The target was a bacterial SnoaL-like domain-containing protein.

Target sequence: MQKNDNATQVINQMFKAFKTGNTSELLKTISEDSLWIYKGPEELPYTGEYKGKKGVESFITGISAYVEVLDFQIFKIVSDGETVFVSGLEKQRIKSNDKILEQKWVQIYTVKDGLITSMEEFADTAYALELFQSKAQHS

Starting minibinder sequence: LTEEEKKRAKEYNKEFDEKFVKNPEERKKDGGLSLPERLKKFLKEKGFSEEEVSQLIFYLAFNN

Computed backbone of the complex, before any changes:
Amino acid sequence: MQKNDNATQVINQMFKAFKTGNTSELLKTISEDSLWIYKGPEELPYTGEYKGKKGVESFITGISAYVEVLDFQIFKIVSDGETVFVSGLEKQRIKSNDKILEQKWVQIYTVKDGLITSMEEFADTAYALELFQSKAQHS
Amino acid sequence: LTEEEKKRAKEYNKEFDEKFVKNPEERKKDGGLSLPERLKKFLKEKGFSEEEVSQLIFYLAFNN
Repeated sequence: MQKNDNATQVINQMFKAFKTGNTSELLKTISEDSLWIYKGPEELPYTGEYKGKKGVESFITGISAYVEVLDFQIFKIVSDGETVFVSGLEKQRIKSNDKILEQKWVQIYTVKDGLITSMEEFADTAYALELFQSKAQHS
Repeated sequence: LTEEEKKRAKEYNKEFDEKFVKNPEERKKDGGLSLPERLKKFLKEKGFSEEEVSQLIFYLAFNN
């Protein structure tokens, strides 16, 4: 059921650049006035709003600083006009306590004029926070 | 990024984790820098340019 349209192509381009570490290509997909939102409790270190290209870079920096990404899968990309829904799975080692966080997520993007103008990410943030606040474990 | 730079970055990332991520007292000494800000500073201190630090941050997010 995945549509292959201009909005979906921009999202695929962004993910390809992100996974290959191509900063220049990734930032070309982001509008100057973009707003990226990770929804969650304040205690989760990457919760918040990330404005513009600098905001996206800050979001990615937080990923590198707080977690080690062990797996990242995209399950579905579905578009409706300017809106793109992405579902997937992430598996992360929390660097501070070595706990393993594995959870599904949904991202909702808006794409206008070939550029991403917004992203909101939703996941089980109560579960994520529980693991971030846990004592270190040996595994 | 070259393969040698990628290898060095992974080694430095492990050093960063042990020095700062797993050591809360060290994180507080440098004026309260956030862990992401400290990572960028750490990589610059290892000799990477601003552009290289940006590329490394994106690379390390998926290639630890």

All structures and outcomes described here were computational predictions, and none came from an assay.

The first step, valine in place of the binder's Pro36, ranked worse than the starting design. Proline had rested against target Thr61, Gly62, Ala65 and Tyr66 from helix 3, whereas the variant had no reliable placement. The compact ring probably suited this patch of target helix.

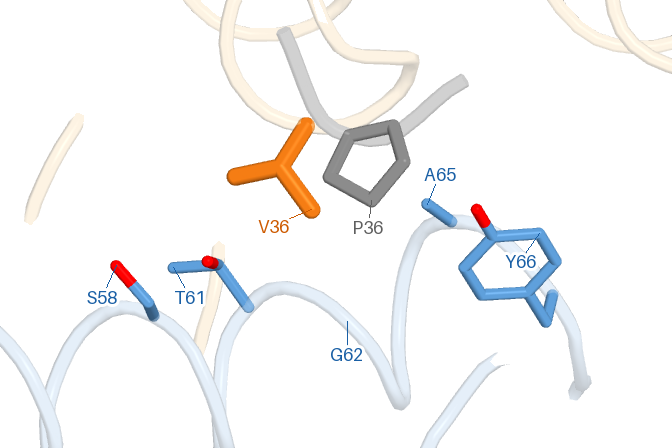
Valine (orange) in place of Pro36 (gray), with target residues in blue, including Thr61, Gly62, Ala65 and Tyr66. Dashes in these pictures mark polar contacts in a single prediction; the discussion ignores those that don't recur across predictions.

Glutamate in place of Lys40, with phenylalanine in place of Ala61, ranked about level and was not kept. Position 40 lost its salt bridge to target Glu57. Position 61 traded a backbone hydrogen bond to target Ser64 for packing against Phe18, Ile60, Ile63 and Val69, so gains and losses may have cancelled.

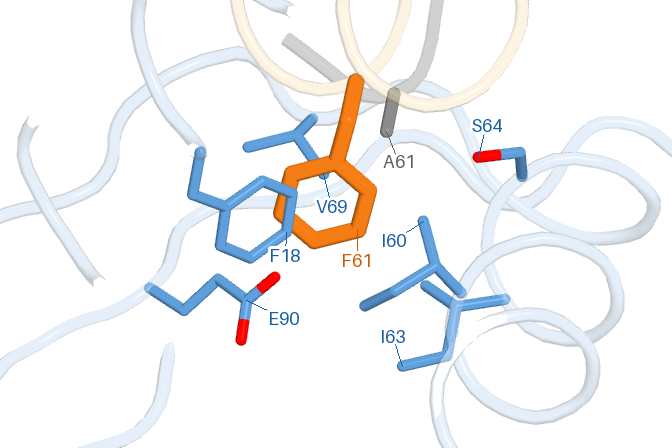
Phenylalanine in place of Ala61, with target Phe18, Ile60, Ile63, Ser64 and Val69.

Glutamate in place of Asp17 came out far ahead in the prediction and became the parent sequence for further substitutions. On helix 1, aspartate had formed salt bridges with target Arg93 and Lys95. Glutamate bridged only to Arg93, still lay against Lys95, and approached the like-charged Asp98. Its extra reach may have improved the pairing with Arg93, but the contacts did not explain so large a gain.

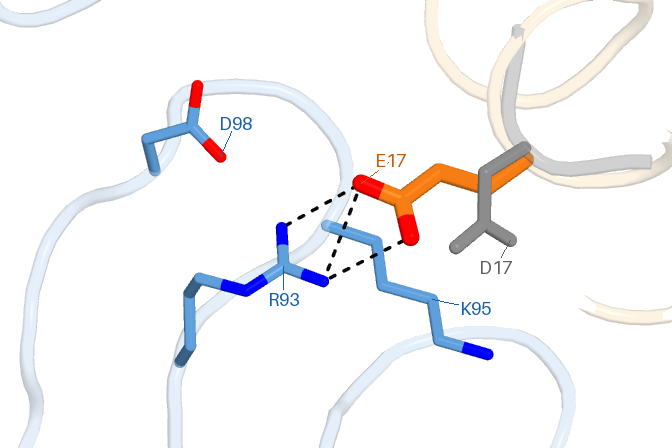
Glutamate in place of Asp17, with target Arg93, Lys95 and Asp98.

Glutamine in place of Phe62 ranked better and was carried forward. In the binder's terminal loop, phenylalanine had touched target Phe18, Val69 and Phe72. Glutamine lay against Phe18 and Lys19 and hydrogen-bonded to the Phe18 backbone, while binder Asn63 gained contact with target Leu70 and Asp71. An amide able to pair with backbone apparently served better here than a ring.

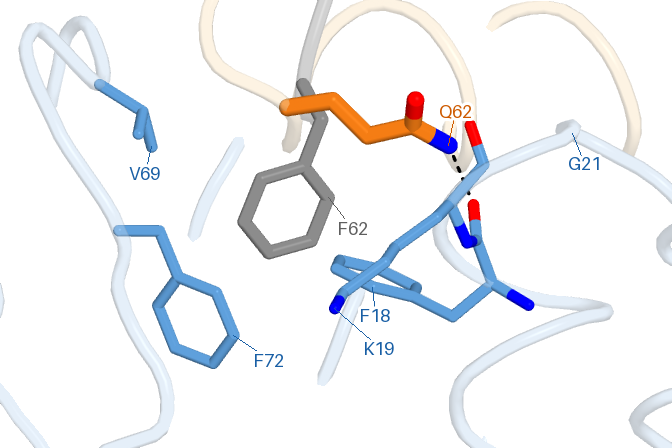
Glutamine in place of Phe62, with target Phe18, Lys19, Val69 and Phe72.

With proline in place of Leu60, the design ranked far worse. Leucine had only grazed target Ser64. Proline reached target Phe18 and Val69, but the binder shifted and its Asn13 lost a hydrogen bond to target Lys95. Lacking a backbone amide hydrogen, proline may have distorted helix 4.

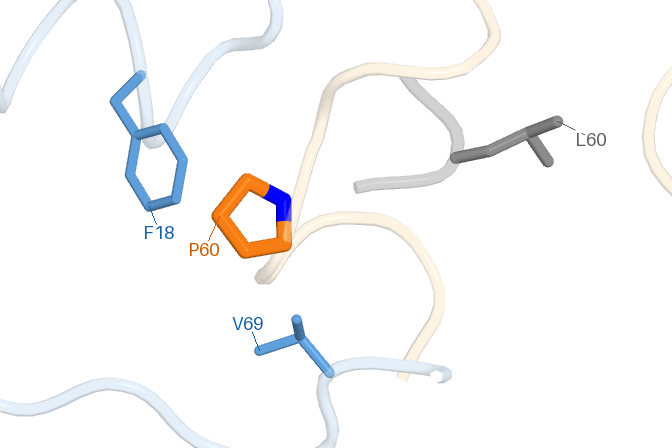
Proline in place of Leu60, with target Phe18 and Val69 and the old binder overlaid on the new pose.

The next step combined aspartate in place of Val21 with alanine in place of Pro36, and came out far behind. Val21 had leaned on target Lys95 and Ser96, and Pro36 on the patch around target Ala65. No dependable complex was predicted for the variant. Either the added charge or the missing ring could have been responsible.

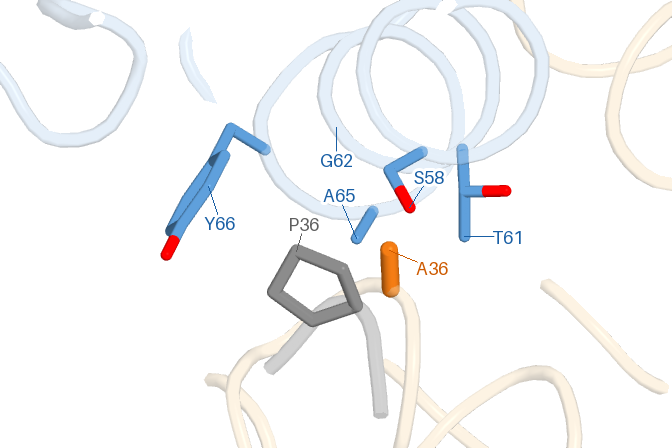
Alanine in place of Pro36, overlaid on the earlier pose, with target Thr61, Gly62, Ala65 and Tyr66.

Serine in place of Ile57 ranked worse than the parent sequence. This helix 4 position kept its contact with target Thr61 and its backbone hydrogen bond to Ser64, but no longer reached Ile60. Binder Lys40 also lost its bridge to target Glu57. A small polar side chain probably covered this surface less well than a branched nonpolar one.

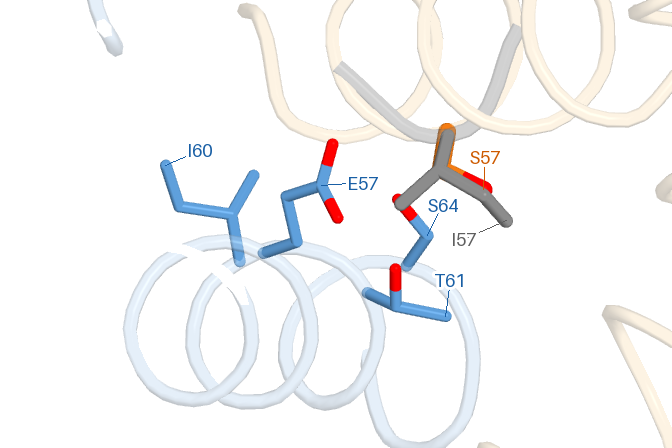
Serine in place of Ile57, with target Glu57, Ile60, Thr61 and Ser64.

Alanine in place of Phe16, together with lysine in place of Leu60, fell far behind in the prediction. The original residues had touched target Ala65 and, faintly, Ser64, and the variant could not be placed with confidence. Losing large hydrophobic side chains may have loosened the binder's own fold, though the two effects could not be separated.

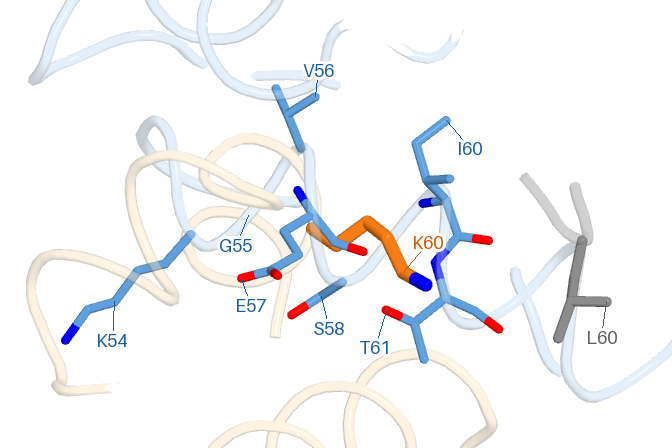
Lysine in place of Leu60, overlaid on the earlier pose, with target Lys54, Glu57, Ile60 and Thr61.

A step with aspartate in place of Lys22, tyrosine in place of Ile57 and histidine in place of Phe58 ranked far worse. Lys22 had paired with target Asp98, Ile57 had covered target Ile60 and Thr61, and Phe58 had nestled among target Phe18, Thr23, Leu26, Glu57 and Ile60. The variant's binding mode was uncertain, leaving charge reversal, crowding and added polarity all as possible causes.

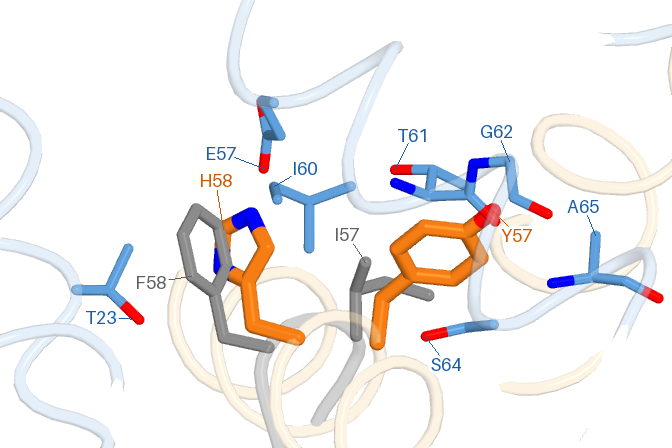
Histidine in place of Phe58 and tyrosine in place of Ile57, overlaid on the earlier pose, with target Thr23, Glu57, Ile60 and Thr61.

Methionine in place of Leu33, with valine in place of Ile57, ranked better, and both entered the parent sequence. Loop position 33 made no lasting target contact before or after. Valine kept the same target contacts as serine had, Thr61 and Ser64, which suggested that nonpolar character mattered more than reaching Ile60. Neither substitution was tested alone, however.

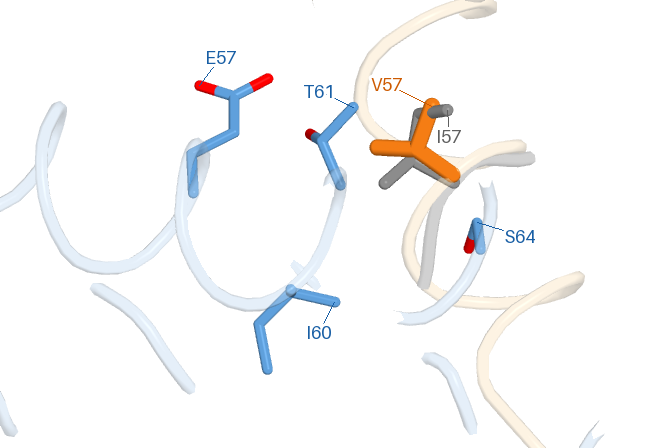
Valine in place of Ile57, with target Glu57, Ile60, Thr61 and Ser64.

Alanine in place of Gln62 came out behind. It still touched target Phe18 and Lys19, but its methyl group could not hydrogen-bond to the Phe18 backbone, and binder Asn63 stopped packing against target Leu70. New contacts between binder Asn64 and target Val69 apparently did not compensate.

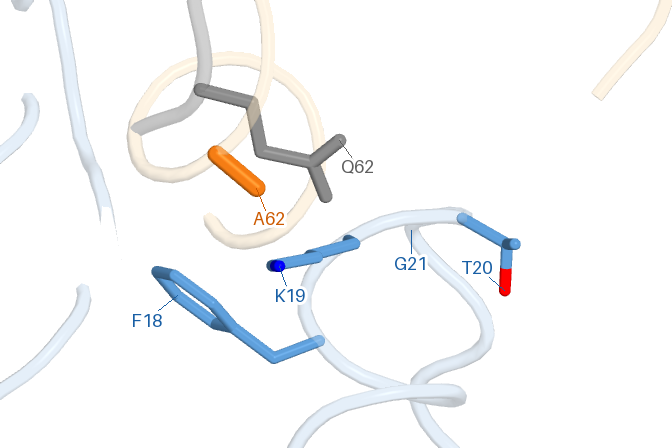
Alanine in place of Gln62, with target Phe18, Lys19, Thr20 and Gly21.

Histidine in place of Asn63 left the ranking essentially unchanged and was not adopted. Both residues touched target Leu70 and hydrogen-bonded to its backbone, while a neighbouring contact moved from Val69 to Asp71. Either polar side chain seemed adequate for this loop position.

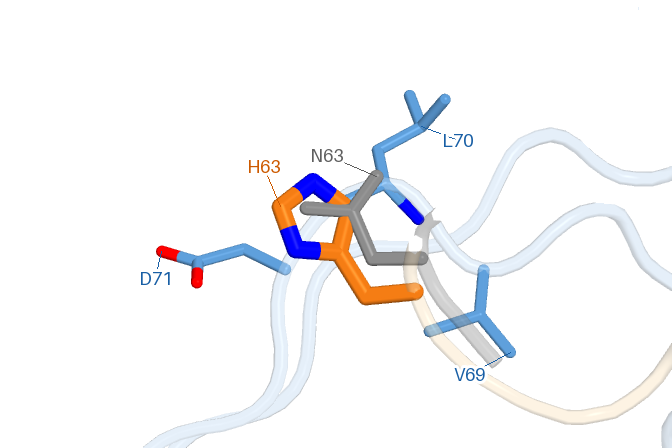
Histidine in place of Asn63, with target Val69, Leu70 and Asp71.

Methionine in place of Leu39 ranked about the same, so the parent sequence stood. Both side chains reached from helix 3 to target Ser64 and Ala65, consistent with an even exchange of similarly sized hydrophobic residues.

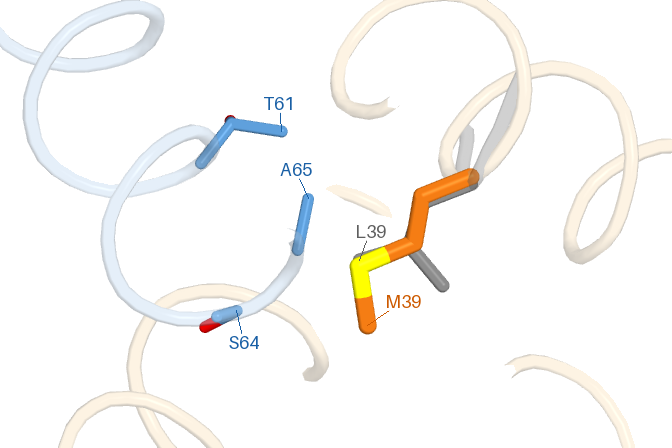
Methionine in place of Leu39, with target Thr61, Ser64 and Ala65.

Isoleucine in place of Leu60 came out far behind the parent sequence. It met target Ser64 more fully than leucine had, but binder Gln62 lost its hydrogen bond to target Phe18, and binder Asn63 its packing against target Leu70. Branching next to the backbone may have disturbed the end of helix 4 and displaced the following loop.

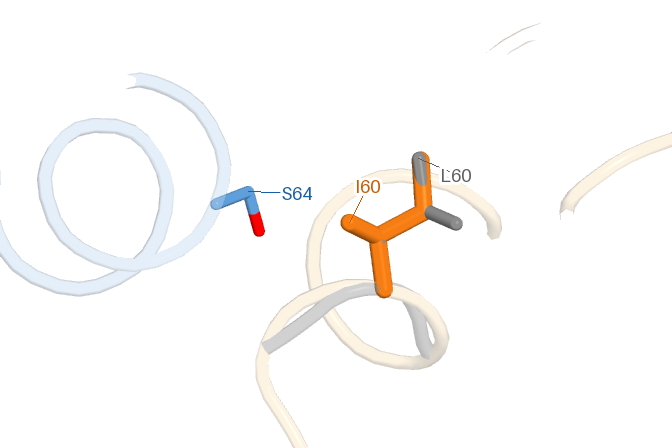
Isoleucine in place of Leu60, with target Ser64.

Methionine in place of Leu39, phenylalanine in place of Ser54 and methionine in place of Phe58 together ranked better, and all were kept. Ser54 had hydrogen-bonded to target Glu57, whereas Phe54 spread across target Thr23, Leu26, Leu27, Glu57 and Ile60. Position 58 gave up target Leu26 and Glu57 and now lay against Phe18, Gly21, Asn22, Thr23 and Ile60. Broader nonpolar coverage plausibly outweighed the loss of binder Lys40's salt bridge to target Glu57. Met39 retained leucine's contacts and had been neutral alone, so the gain probably came from one or both helix 4 substitutions.

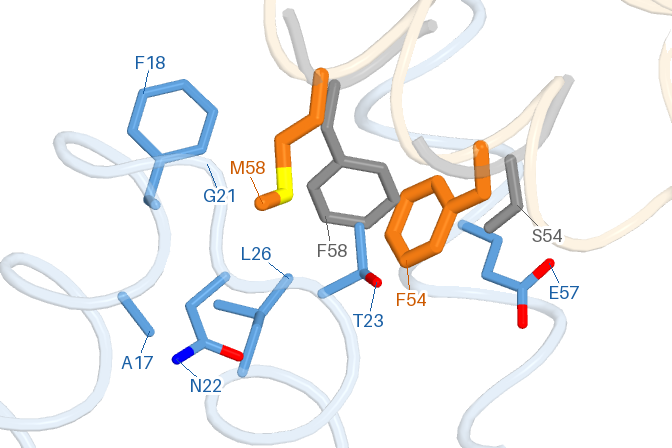
Methionine in place of Phe58 and phenylalanine in place of Ser54, with target Phe18, Gly21, Asn22, Thr23, Leu26 and Glu57.

With histidine in place of Gln62, the design ranked worse. Histidine stayed against target Phe18 and Lys19 but hydrogen-bonded to the backbone of Lys19 instead of Phe18, and binder Asn63 lost its hold on target Leu70. Of the residues tried here, only glutamine bonded to Phe18, which may have positioned the whole loop.

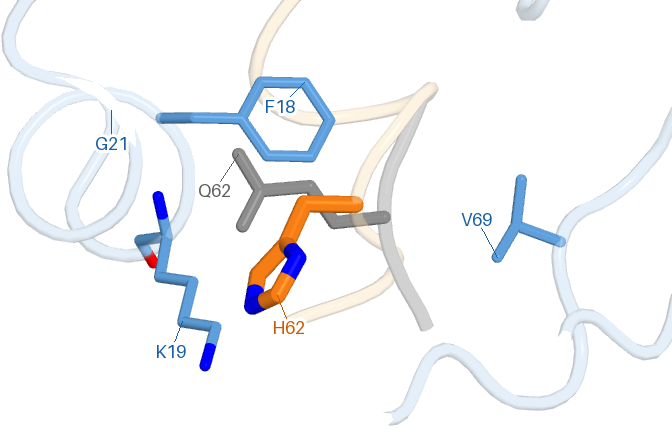
Histidine in place of Gln62, with target Phe18, Lys19, Gly21 and Val69.

Tryptophan in place of Asn13 came out far behind in the prediction. Asparagine had hydrogen-bonded from helix 1 to target Lys95, and the variant yielded no trustworthy arrangement of the two chains. The bulky indole could not accept that bond in the same way and may not have fitted.

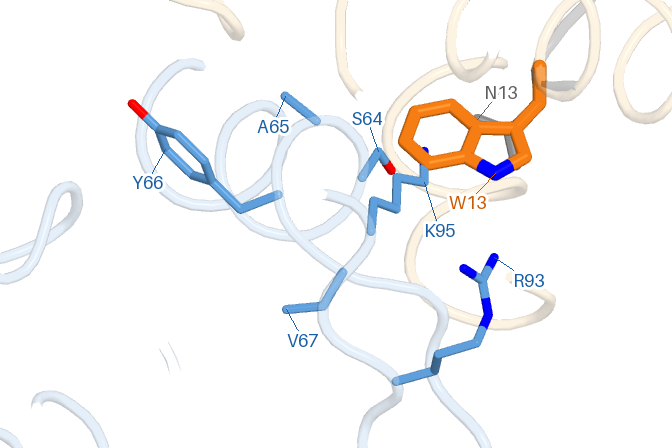
Tryptophan in place of Asn13, overlaid on the earlier pose, with target Ala65, Tyr66, Arg93 and Lys95.

The best design overall carried the substituted residues Glu17, Met33, Met39, Phe54, Val57, Met58 and Gln62. It ranked far better than the start, and its interface was predicted with confidence.

Final sequence: LTEEEKKRAKEYNKEFEEKFVKNPEERKKDGGMSLPERMKKFLKEKGFSEEEVFQLVMYLAQNN

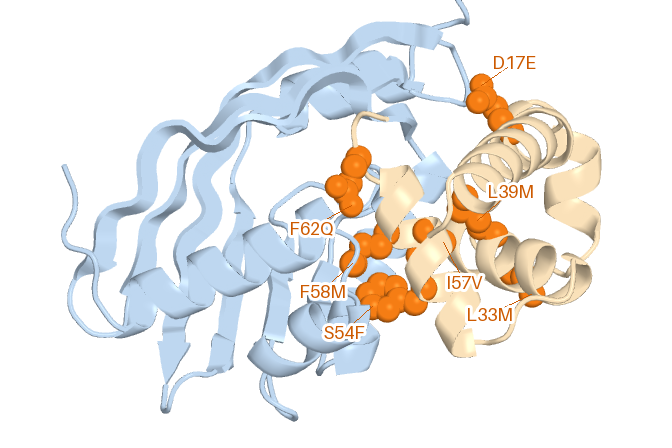
The final complex, with the target pale blue, the binder pale orange and side chains that differ from the start as orange spheres.

On helix 1, the predictions favored glutamate at position 17, facing target Arg93 and Lys95; this was the only step to give a large gain. Beside it, the binder retained small, polar Asn13 and nonpolar Val21 against target Lys95, and Lys22 opposite target Asp98. Helix 3 fared best with compact Pro36 and accepted leucine or methionine at 39. Helix 4 did best with nonpolar Phe54, Val57 and Met58 over the surface formed by target Phe18, Thr23, Leu26, Ile60 and Thr61, although these were tested only in combinations. In the terminal loop, the predictions favored side chains that hydrogen-bonded to target backbone: glutamine at 62, and asparagine or histidine at 63.

The predictions disfavored tryptophan at binder position 13, valine at 36, serine at 57, and phenylalanine, alanine or histidine at 62. Every variant that replaced binder Leu60 also ranked far worse, even though that leucine scarcely met the target.